# Mutating a nanobody against C-type isolectin Sp-CL4-like

The target is C-type isolectin Sp-CL4-like from Nerophis lumbriciformis: MPSAVTTILLMGALMVAPAYSWTHEEVAAFCANIELHSCDAGEYRLNGDSCVKFLPSQMTFQEAQEGCQLVDGAVVELASLDEHKKLVCIAFAAVPFRFHYWMGAKRGPDAFEWIRRGKPLKTIPWREGQPDNFNGNEDCVWINSGSWGPVNDGPCSEFSSVACQIPKS

The starting nanobody, numbered sequentially rather than by an antibody scheme: EVQLVESGGGLVQPGGSLRLSCAASGYTVSDHDNGWYRQAPGKGREFVAAIYWDGDTGYADSVKGRFTISRDNSKNTVYLQMNSLRAEDTAVYYCAADLDDDHSRSYWGQGTQVTVSS

Backbone model:
Amino acid sequence: MPSAVTTILLMGALMVAPAYSWTHEEVAAFCANIELHSCDAGEYRLNGDSCVKFLPSQMTFQEAQEGCQLVDGAVVELASLDEHKKLVCIAFAAVPFRFHYWMGAKRGPDAFEWIRRGKPLKTIPWREGQPDNFNGNEDCVWINSGSWGPVNDGPCSEFSSVACQIPKS
Amino acid sequence: EVQLVESGGGLVQPGGSLRLSCAASGYTVSDHDNGWYRQAPGKGREFVAAIYWDGDTGYADSVKGRFTISRDNSKNTVYLQMNSLRAEDTAVYYCAADLDDDHSRSYWGQGTQVTVSS
């Protein structure tokens, strides 16, 4: 089922173009087989130890850290691809749009690192060509909502959606 | 160079209507995701509405049924039709675009003020 854009990219790229964004139907189909479990109101289970809540406002990374502290959490960190896939579907259920949201990671000396866990960010794929530190000021990490998979570096001062990871027993 | 220029804001009575326009240059609006956000004093930028490259739309719960996002590809312009306005809709409204380019960022306009008061 080629579109004009897909046909052009396939001819130029010899069969494959990166899928930078999913349609609403593609996200719905991806998520149809992923069961989400509620925690407290407005929160969804991420793993055995935590739940996720999306905050209502777009925020800079610093604002996101502060906002998550107010709900006794921190900006989300992902330990596995399975957690990433679940978070995609939590975002789809929790927000009415496909937009960027922050990861709880920042540029370290050798690689981007999860802030709380102190581990290199390597279990989640980077978007092709990333990180590129565009303009030398991209020390933060987010997931582009239109691509739902790869991470990207971006300016910590930009506005993005906020997923707070809240410890739960 | 990407530019987004909002217009159409103003003072309106509760229950009234306004239509906001976002004239885009430097990219084609139908190839990318575009949206409207708003910021009231003392609050963060709140999502209002989005229209995606594939034509799908999304709305914040607080505006569903009252606001409609649309685009006119021949004018490279995104619109927000706001009906049944309420005092809580008072804010600066920002047009935004997600170009998903190598810059890894969203682009924002300068904003247009909407004030709903009796």
């Amino acid at each position: 089922m080629p579109s004009a854009v897909t046909t052009i990219l396939l001819m130029g790229a010899l069969m494959v173009a990166p899928a930078y964004s999913w349609t609403h139907e593609e996200v719905a189909a991806f998520c149809a087989n992923i069961e989400l479990h509620s925690c407290d109101a407005g929160e969804y289970r991420l793993n055995g130890d935590s739940c996720v809540k999306f905050l209502p406002s777009q925020m800079t990374f610093q604002e996101a850290q502060e906002g998550c502290q107010l709900v006794d959490g921190a900006v989300v960190e992902l330990a596995s691809l399975d957690e990433h896939k679940k978070l995609v579907c939590i975002a789809f259920a929790a927000v009415p749009f496909r937009f960027h949201y922050w990861m709880g990671a920042k540029r370290g000396p050798d690689a981007f690192e999860w802030i709380r866990r102190g581990k290199p960010l390597k279990t989640i794929p980077w978007r092709e060509g990333q990180p590129d530190n565009f303009n030398g000021n991209e020390d933060c990490v987010w997931i582009n909502s239109g691509s739902w998979g790869p991470v990207n570096d971006g300016p910590c001062s930009e506005f993005s959606s906020v997923a707070c990871q809240i410890p739960k027993s | 160079e990407v530019q987004l220029v909002e217009s159409g804001g103003g003072l309106v009575q509760p229950g009234g209507s306004l239509r906001l326009s976002c004239a885009a240059s430097g990219y084609t609006v139908s190839d990318h995701d575009n949206g409207w956000y708003r910021q009231a004093p003392g609050k963060g930028r709140e999502f209002v509405a989005a229209i995606y490259w594939d034509g799908d739309t999304g709305y914040a719960d607080s505006v569903k049924g009252r606001f409609t996002i649309s685009r006119d590809n021949s004018k490279n312009t995104v619109y927000l039709q706001m009906n049944s306005l309420r005092a809580e809709d008072t804010a600066v409204y920002y047009c935004a675009a997600d170009l998903d380019d190598d810059h890894s960022r969203s682009y924002w306009g300068q904003g247009t003020q909407v004030t709903v008061s009796s």

All structures and binding outcomes here are computational predictions, and none comes from an assay.

## D98T

The first candidate, D98T in CDR3, is expected to leave affinity about where it is in the starting design, our initial reference. Threonine rests against target F99 just as aspartate does, suggesting that this contact needs no negative charge. The reference is unchanged.

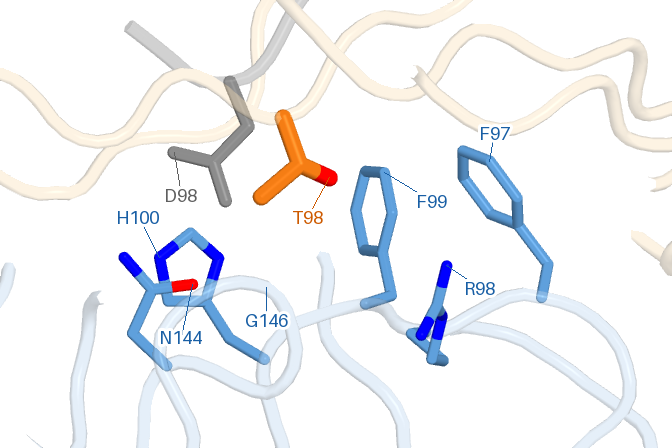
D98T near target F99, H100 and N144, with the old side chain gray, the new one orange and target residues blue. Only one of the repeated predictions is pictured each time, with dashes for its possible hydrogen bonds; the text counts only contacts that most of the models share.

## Y52L and D102E

Pairing Y52L in CDR2 with D102E in CDR3 is expected to reduce affinity. Binder Y52 lies against target F97 and hydrogen-bonds to the backbone of R98, while leucine keeps only the F97 contact. Binder E102 gains a backbone hydrogen bond to target Q130. Losing a flat ring beside an aromatic target residue may be the cost, but the two mutations are not separated. Neither is kept.

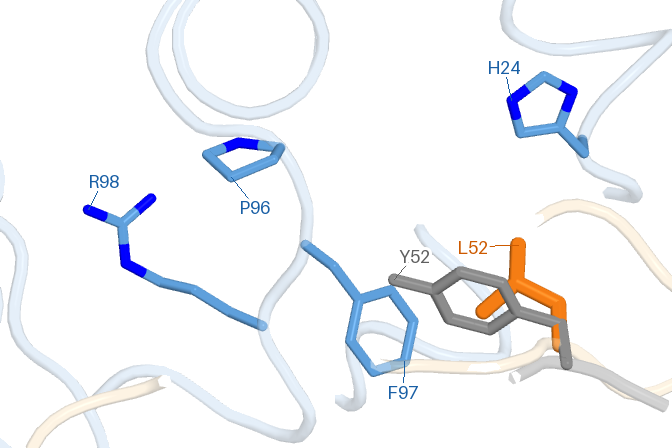
Y52L beside target H24, P96, F97 and R98.

## D54W, D56Q and D100A

Affinity is expected to fall when D54W and D56Q in CDR2 accompany D100A in CDR3. In the reference, binder D54 touches target T23, D56 touches H24, and D100 forms a salt bridge with R127. The candidate has no reliable modelled pose, so its contacts cannot show which mutation is responsible. All three are dropped.

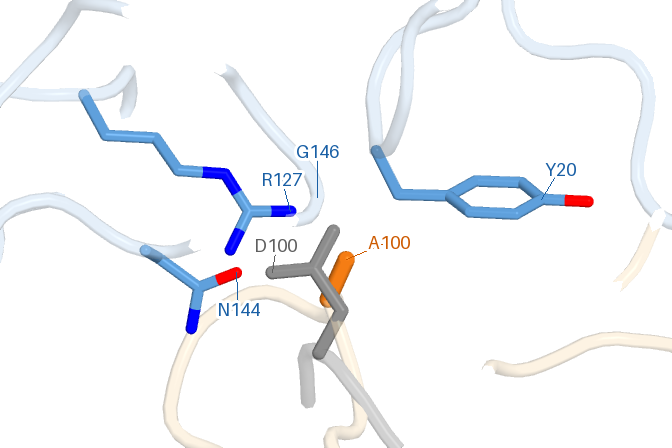
D100A with target Y20, R127, N144 and G146.

## D100S

On its own, D100S is expected to reduce affinity. Besides the salt bridge, binder D100 makes a backbone hydrogen bond to target R127 and lies against Y20. The serine candidate cannot be placed with confidence. One inference is that so small a side chain gives up the charge pairing without offering much packing in return. Aspartate stays.

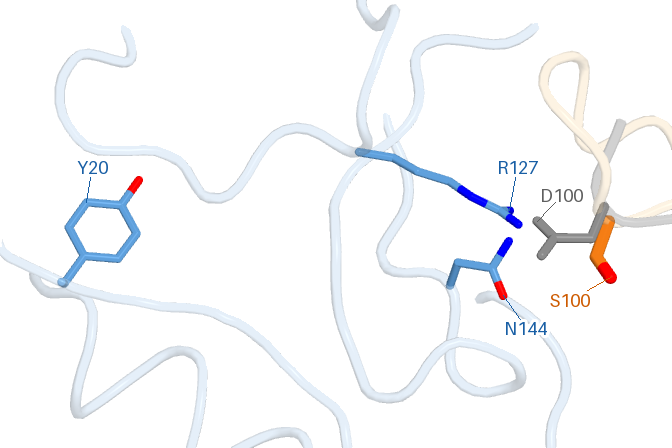
D100S with target Y20, R127 and N144.

## S106L

The CDR3 mutation S106L is expected to weaken binding. Binder S106 hydrogen-bonds to target H100, which a leucine side chain cannot do. With polar target Q58 and E158 nearby, the site may favor a hydrogen-bonding side chain, although the candidate's pose is too uncertain to confirm this. The reference stands.

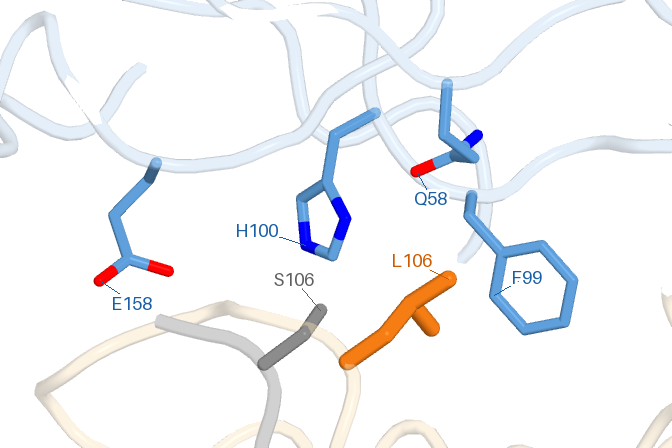
S106L among target Q58, F99, H100 and E158.

## D56F, Y59P and D98E

Together, D56F and Y59P in CDR2 and D98E in CDR3 are expected to enhance affinity. Where binder D56 touches only target H24, phenylalanine lies against both H24 and F97, plausibly a better match for two ring-shaped neighbors. The longer E98 keeps the contact with target F99, adds H100 and hydrogen-bonds to N144. Binder position 59 stays at the margin with either residue.

This comparison cannot divide the credit among the three mutations. All are carried into the new reference.

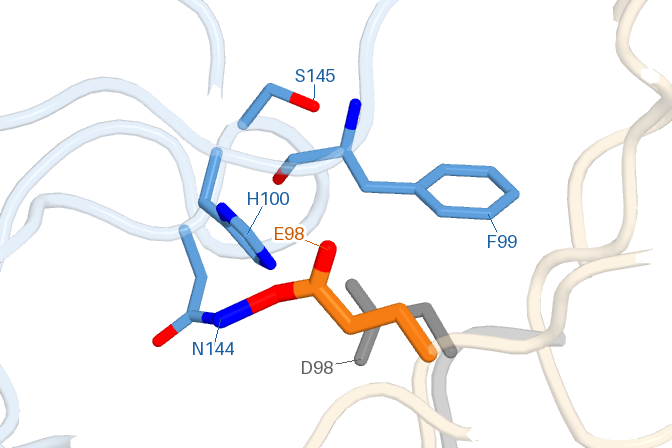
D98E with target F99, H100, N144 and S145.

## T57R and L99D

A candidate carrying T57R in CDR2 and L99D in CDR3 is expected to reduce affinity. Binder residue 57 only grazes target F97 before and after, and residue 99 goes from brushing target R127 to having no consistent contact. Neither new charge finds a partner, but these small differences do not explain the loss. Both mutations are discarded.

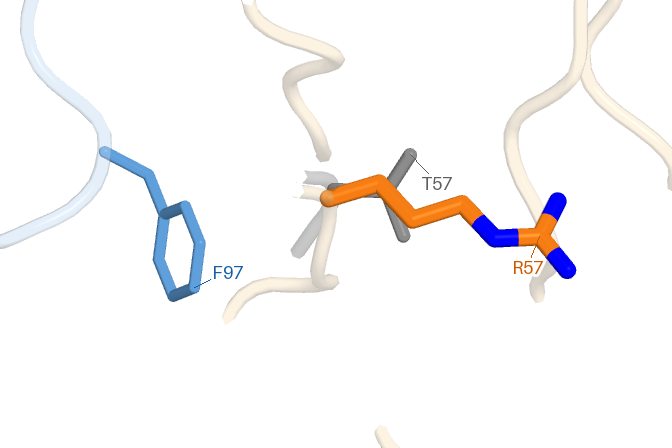
T57R near target F97.

## E98D and S106R

Restoring aspartate with E98D while introducing S106R is expected to enhance affinity. The shorter D98 loses the hydrogen bond to target N144 and only skims H100 and S145. Binder R106 gives up serine's bond to target H100, but hydrogen-bonds to Q58 and the backbone of F159 while staying against E158.

Arginine's length and multiple donors appear to suit this polar patch, and acidic E158 may welcome its charge. This candidate becomes the reference.

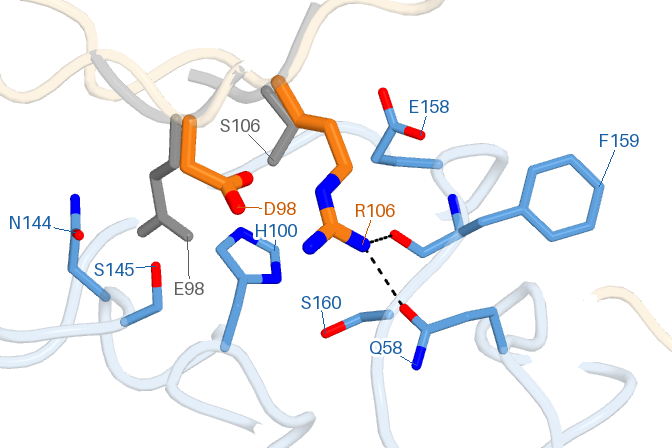
S106R and E98D with target Q58, H100, N144, S145, E158 and F159.

## D54R and F56H

A large reduction in affinity is expected from D54R with F56H, both in CDR2. In the reference, binder D54 lies against target T23 and hydrogen-bonds to both the side chain and backbone of H24, while F56 contacts H24 and F97. No dependable pose emerges for the candidate. Replacing a short acceptor with a long donor could be costly, as could making the ring smaller and more polar. The pair is rejected.

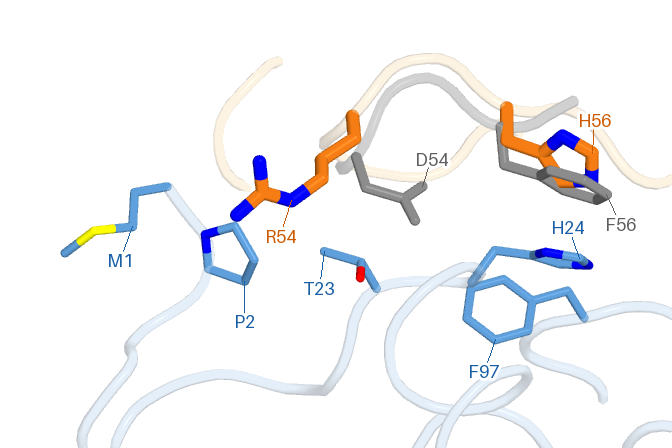
D54R and F56H near target T23, H24 and F97.

## R106S

Reversing one earlier mutation with R106S is expected to reduce affinity. Serine recovers its hydrogen bond to target H100 but loses arginine's contacts with Q58, E158 and F159. A new salt bridge between binder R105 and target E138 evidently does not compensate. Because only one residue changes, this comparison shows that R106 itself contributes to the predicted affinity, and it is retained.

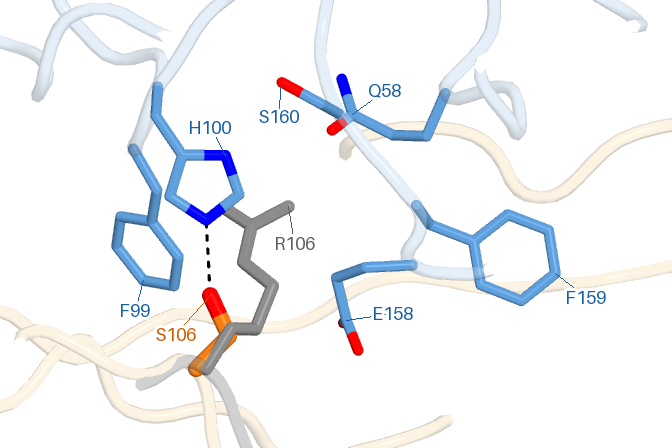
R106S with target Q58, H100, E158 and F159.

## G58P and D101I

The combination of G58P in CDR2 and D101I in CDR3 is expected to reduce affinity sharply. Proline makes fuller contact with target F97 than glycine does, and binder residue 101 remains at the edge of target R127. Elsewhere, hydrogen bonds from binder Y52 to target F97 and from binder D100 to target S21 disappear. Proline may strain a backbone shaped around glycine, but the contacts alone do not account for so large a loss. Neither mutation is kept.

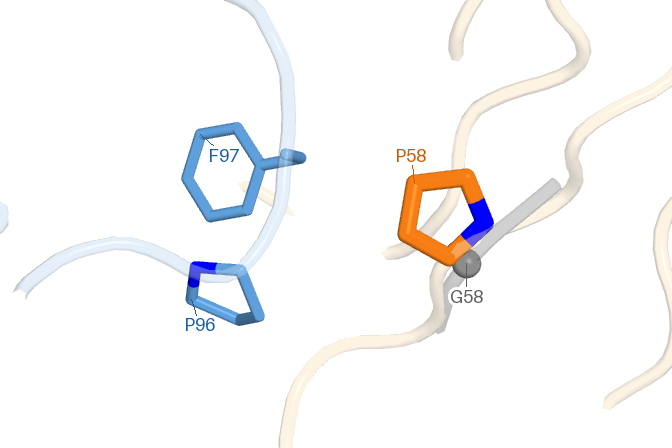
G58P beside target P96 and F97.

## D31Q, D102T and R106A

With D31Q in CDR1 and D102T and R106A in CDR3, affinity is expected to drop steeply. Binder residue 31 has no steady contact in either form, and residue 102 keeps its backbone hydrogen bond to target Q130. Alanine at 106 loses the bonds to target Q58 and F159 and scarcely reaches H100 or E158. This fits the R106S result, though the other two mutations may add to the loss. The reference is unchanged.

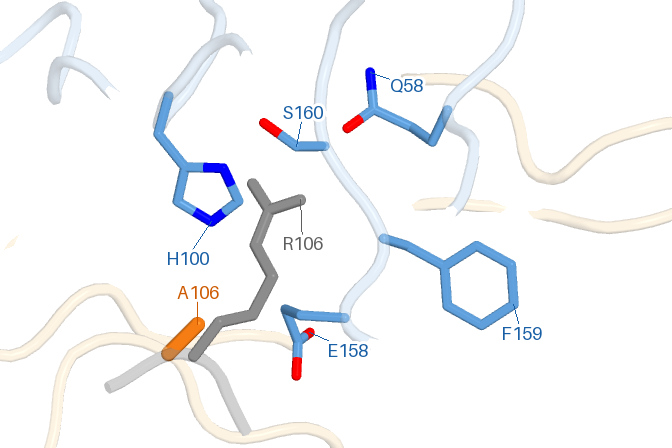
R106A with target Q58, H100, E158 and F159.

## F56D

The single reversion F56D is expected to reduce affinity greatly. Phenylalanine's packing against target H24 and F97 gives way to a glancing contact with R98. Nearby, binder D54 loses its contact with target T23 and its bond to the H24 backbone, forming a salt bridge with R98 instead. The ring therefore seems both to supply packing and to hold its neighbors in position. F56 stays.

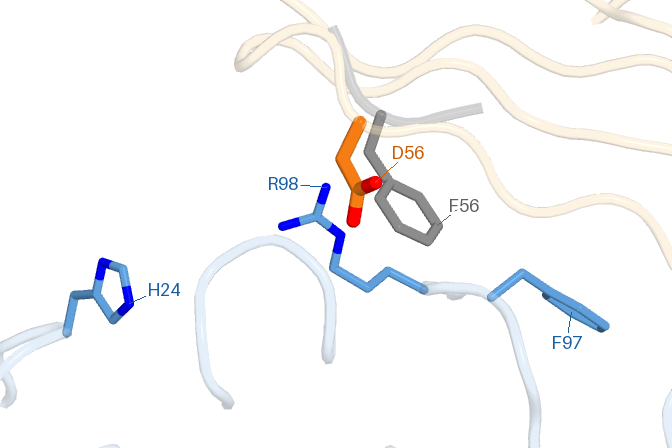
F56D near target H24, F97 and R98.

## F56T and D98N

Much lower affinity is also expected for F56T with D98N. Threonine hardly reaches target H24 and loses F97, while binder residue 98 remains peripheral, near target H100. Given the F56D result, removal of the ring is the likelier cause, although D98N is not tested alone. Both mutations are set aside.

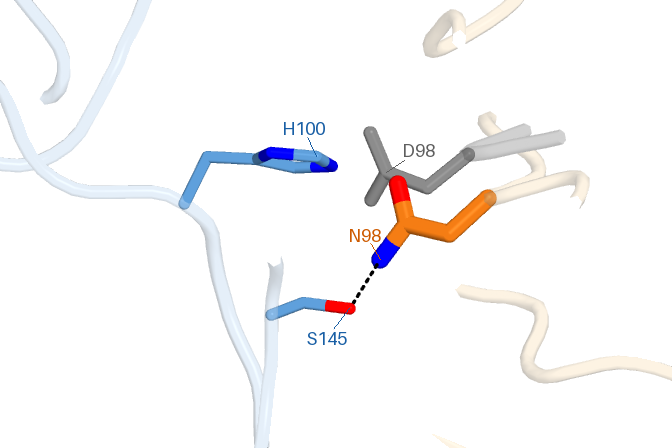
D98N near target H100 and S145.

## Y52F

Removing a hydroxyl group through Y52F is expected to enhance affinity. Binder F52 keeps tyrosine's packing against target H24, F97 and F99, but loses the hydrogen bond to the F97 backbone. In CDR3, binder L99 and D101 gain backbone hydrogen bonds to target N144 and R127, respectively.

The ring appears to matter more than the hydroxyl, whose bond may not repay the cost of shedding water in these aromatic surroundings. That reading also fits the earlier leucine candidate, which lacks the ring. The reference now carries F52.

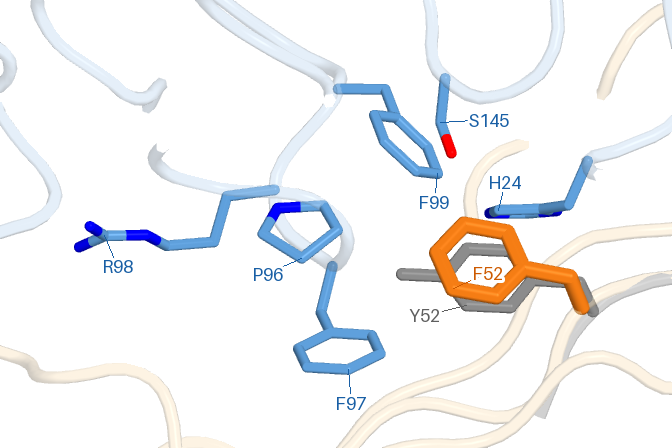
Y52F among target H24, F97, R98 and F99.

## D100I

D100I is expected to have little effect on affinity. The hydrogen bond to target S21 and both the salt bridge and backbone bond to R127 are lost, and isoleucine lies against S21 and G146 instead. The salt bridge is thus dispensable in this background, perhaps because isoleucine offers packing that the small serine tried earlier cannot. The reference keeps D100.

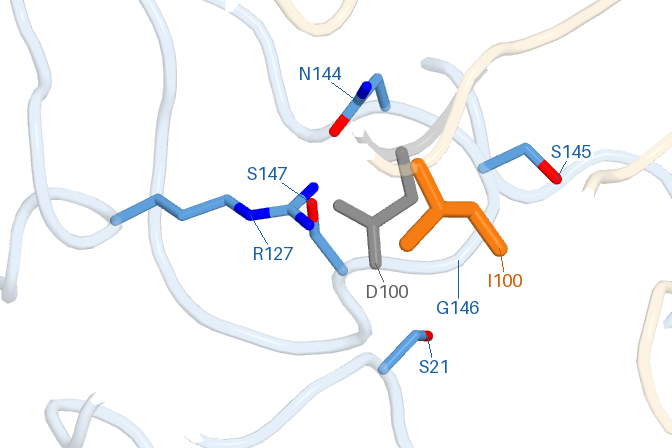
D100I with target S21, R127 and G146.

## W53F and P59M

Affinity is expected to hold steady with W53F and P59M, both in CDR2. Binder F53 preserves tryptophan's contacts with target S21 and T23 and adds W22, while M59, like proline, only brushes target F97. A smaller ring seems sufficient at 53, and 59 seems to contribute little directly. The reference stands.

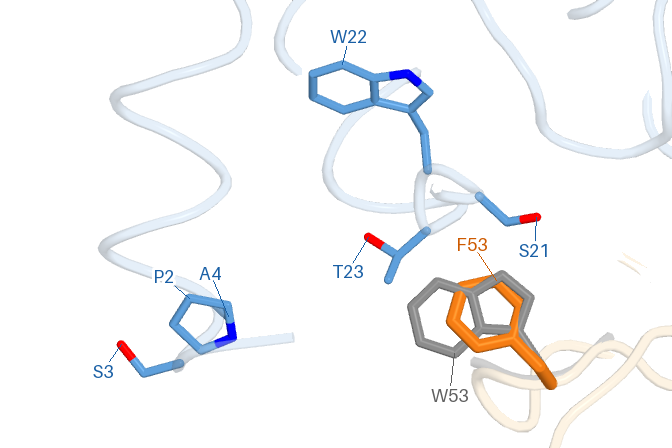
W53F near target S21, W22 and T23.

## The final design

The best design carries Y52F, D56F, Y59P and S106R. It has a confidently modelled interface and is expected to bind far more strongly than the starting nanobody.

Its sequence is: EVQLVESGGGLVQPGGSLRLSCAASGYTVSDHDNGWYRQAPGKGREFVAAIFWDGFTGPADSVKGRFTISRDNSKNTVYLQMNSLRAEDTAVYYCAADLDDDHSRRYWGQGTQVTVSS

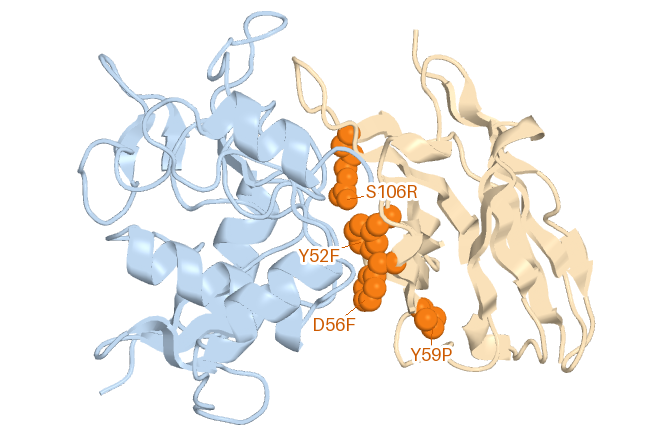
The final complex, with the target pale blue, the binder pale orange and the side chains that differ from the start shown as orange spheres.

## What the predictions favor for this target

The predictions favor aromatic packing from CDR2 against target H24, F97 and F99. Phenylalanine is preferred at binder 52 and 56, and single mutations support both choices. At binder 106 they favor arginine, a long hydrogen-bond donor that reaches target Q58 and the F159 backbone beside E158.

Around these positions, binder D54 hydrogen-bonds to target H24, and CDR3 makes polar contacts, many through its backbone, with target R127, Q130, D132, N144 and N152. Framework residues Y37, R45, F47 and W108 add contacts but are never varied. There is some latitude: binder 53 accepts tryptophan or phenylalanine, 59 proline or methionine, 98 aspartate or threonine, and 100 aspartate or isoleucine.

The predictions argue against small polar residues at binder 56, serine at 100, and serine or leucine at 106. Replacing D54, putting leucine at 52 or proline at 58, and adding unpaired charges at 57 and 99 also fare poorly, though only in combinations that leave their individual effects uncertain.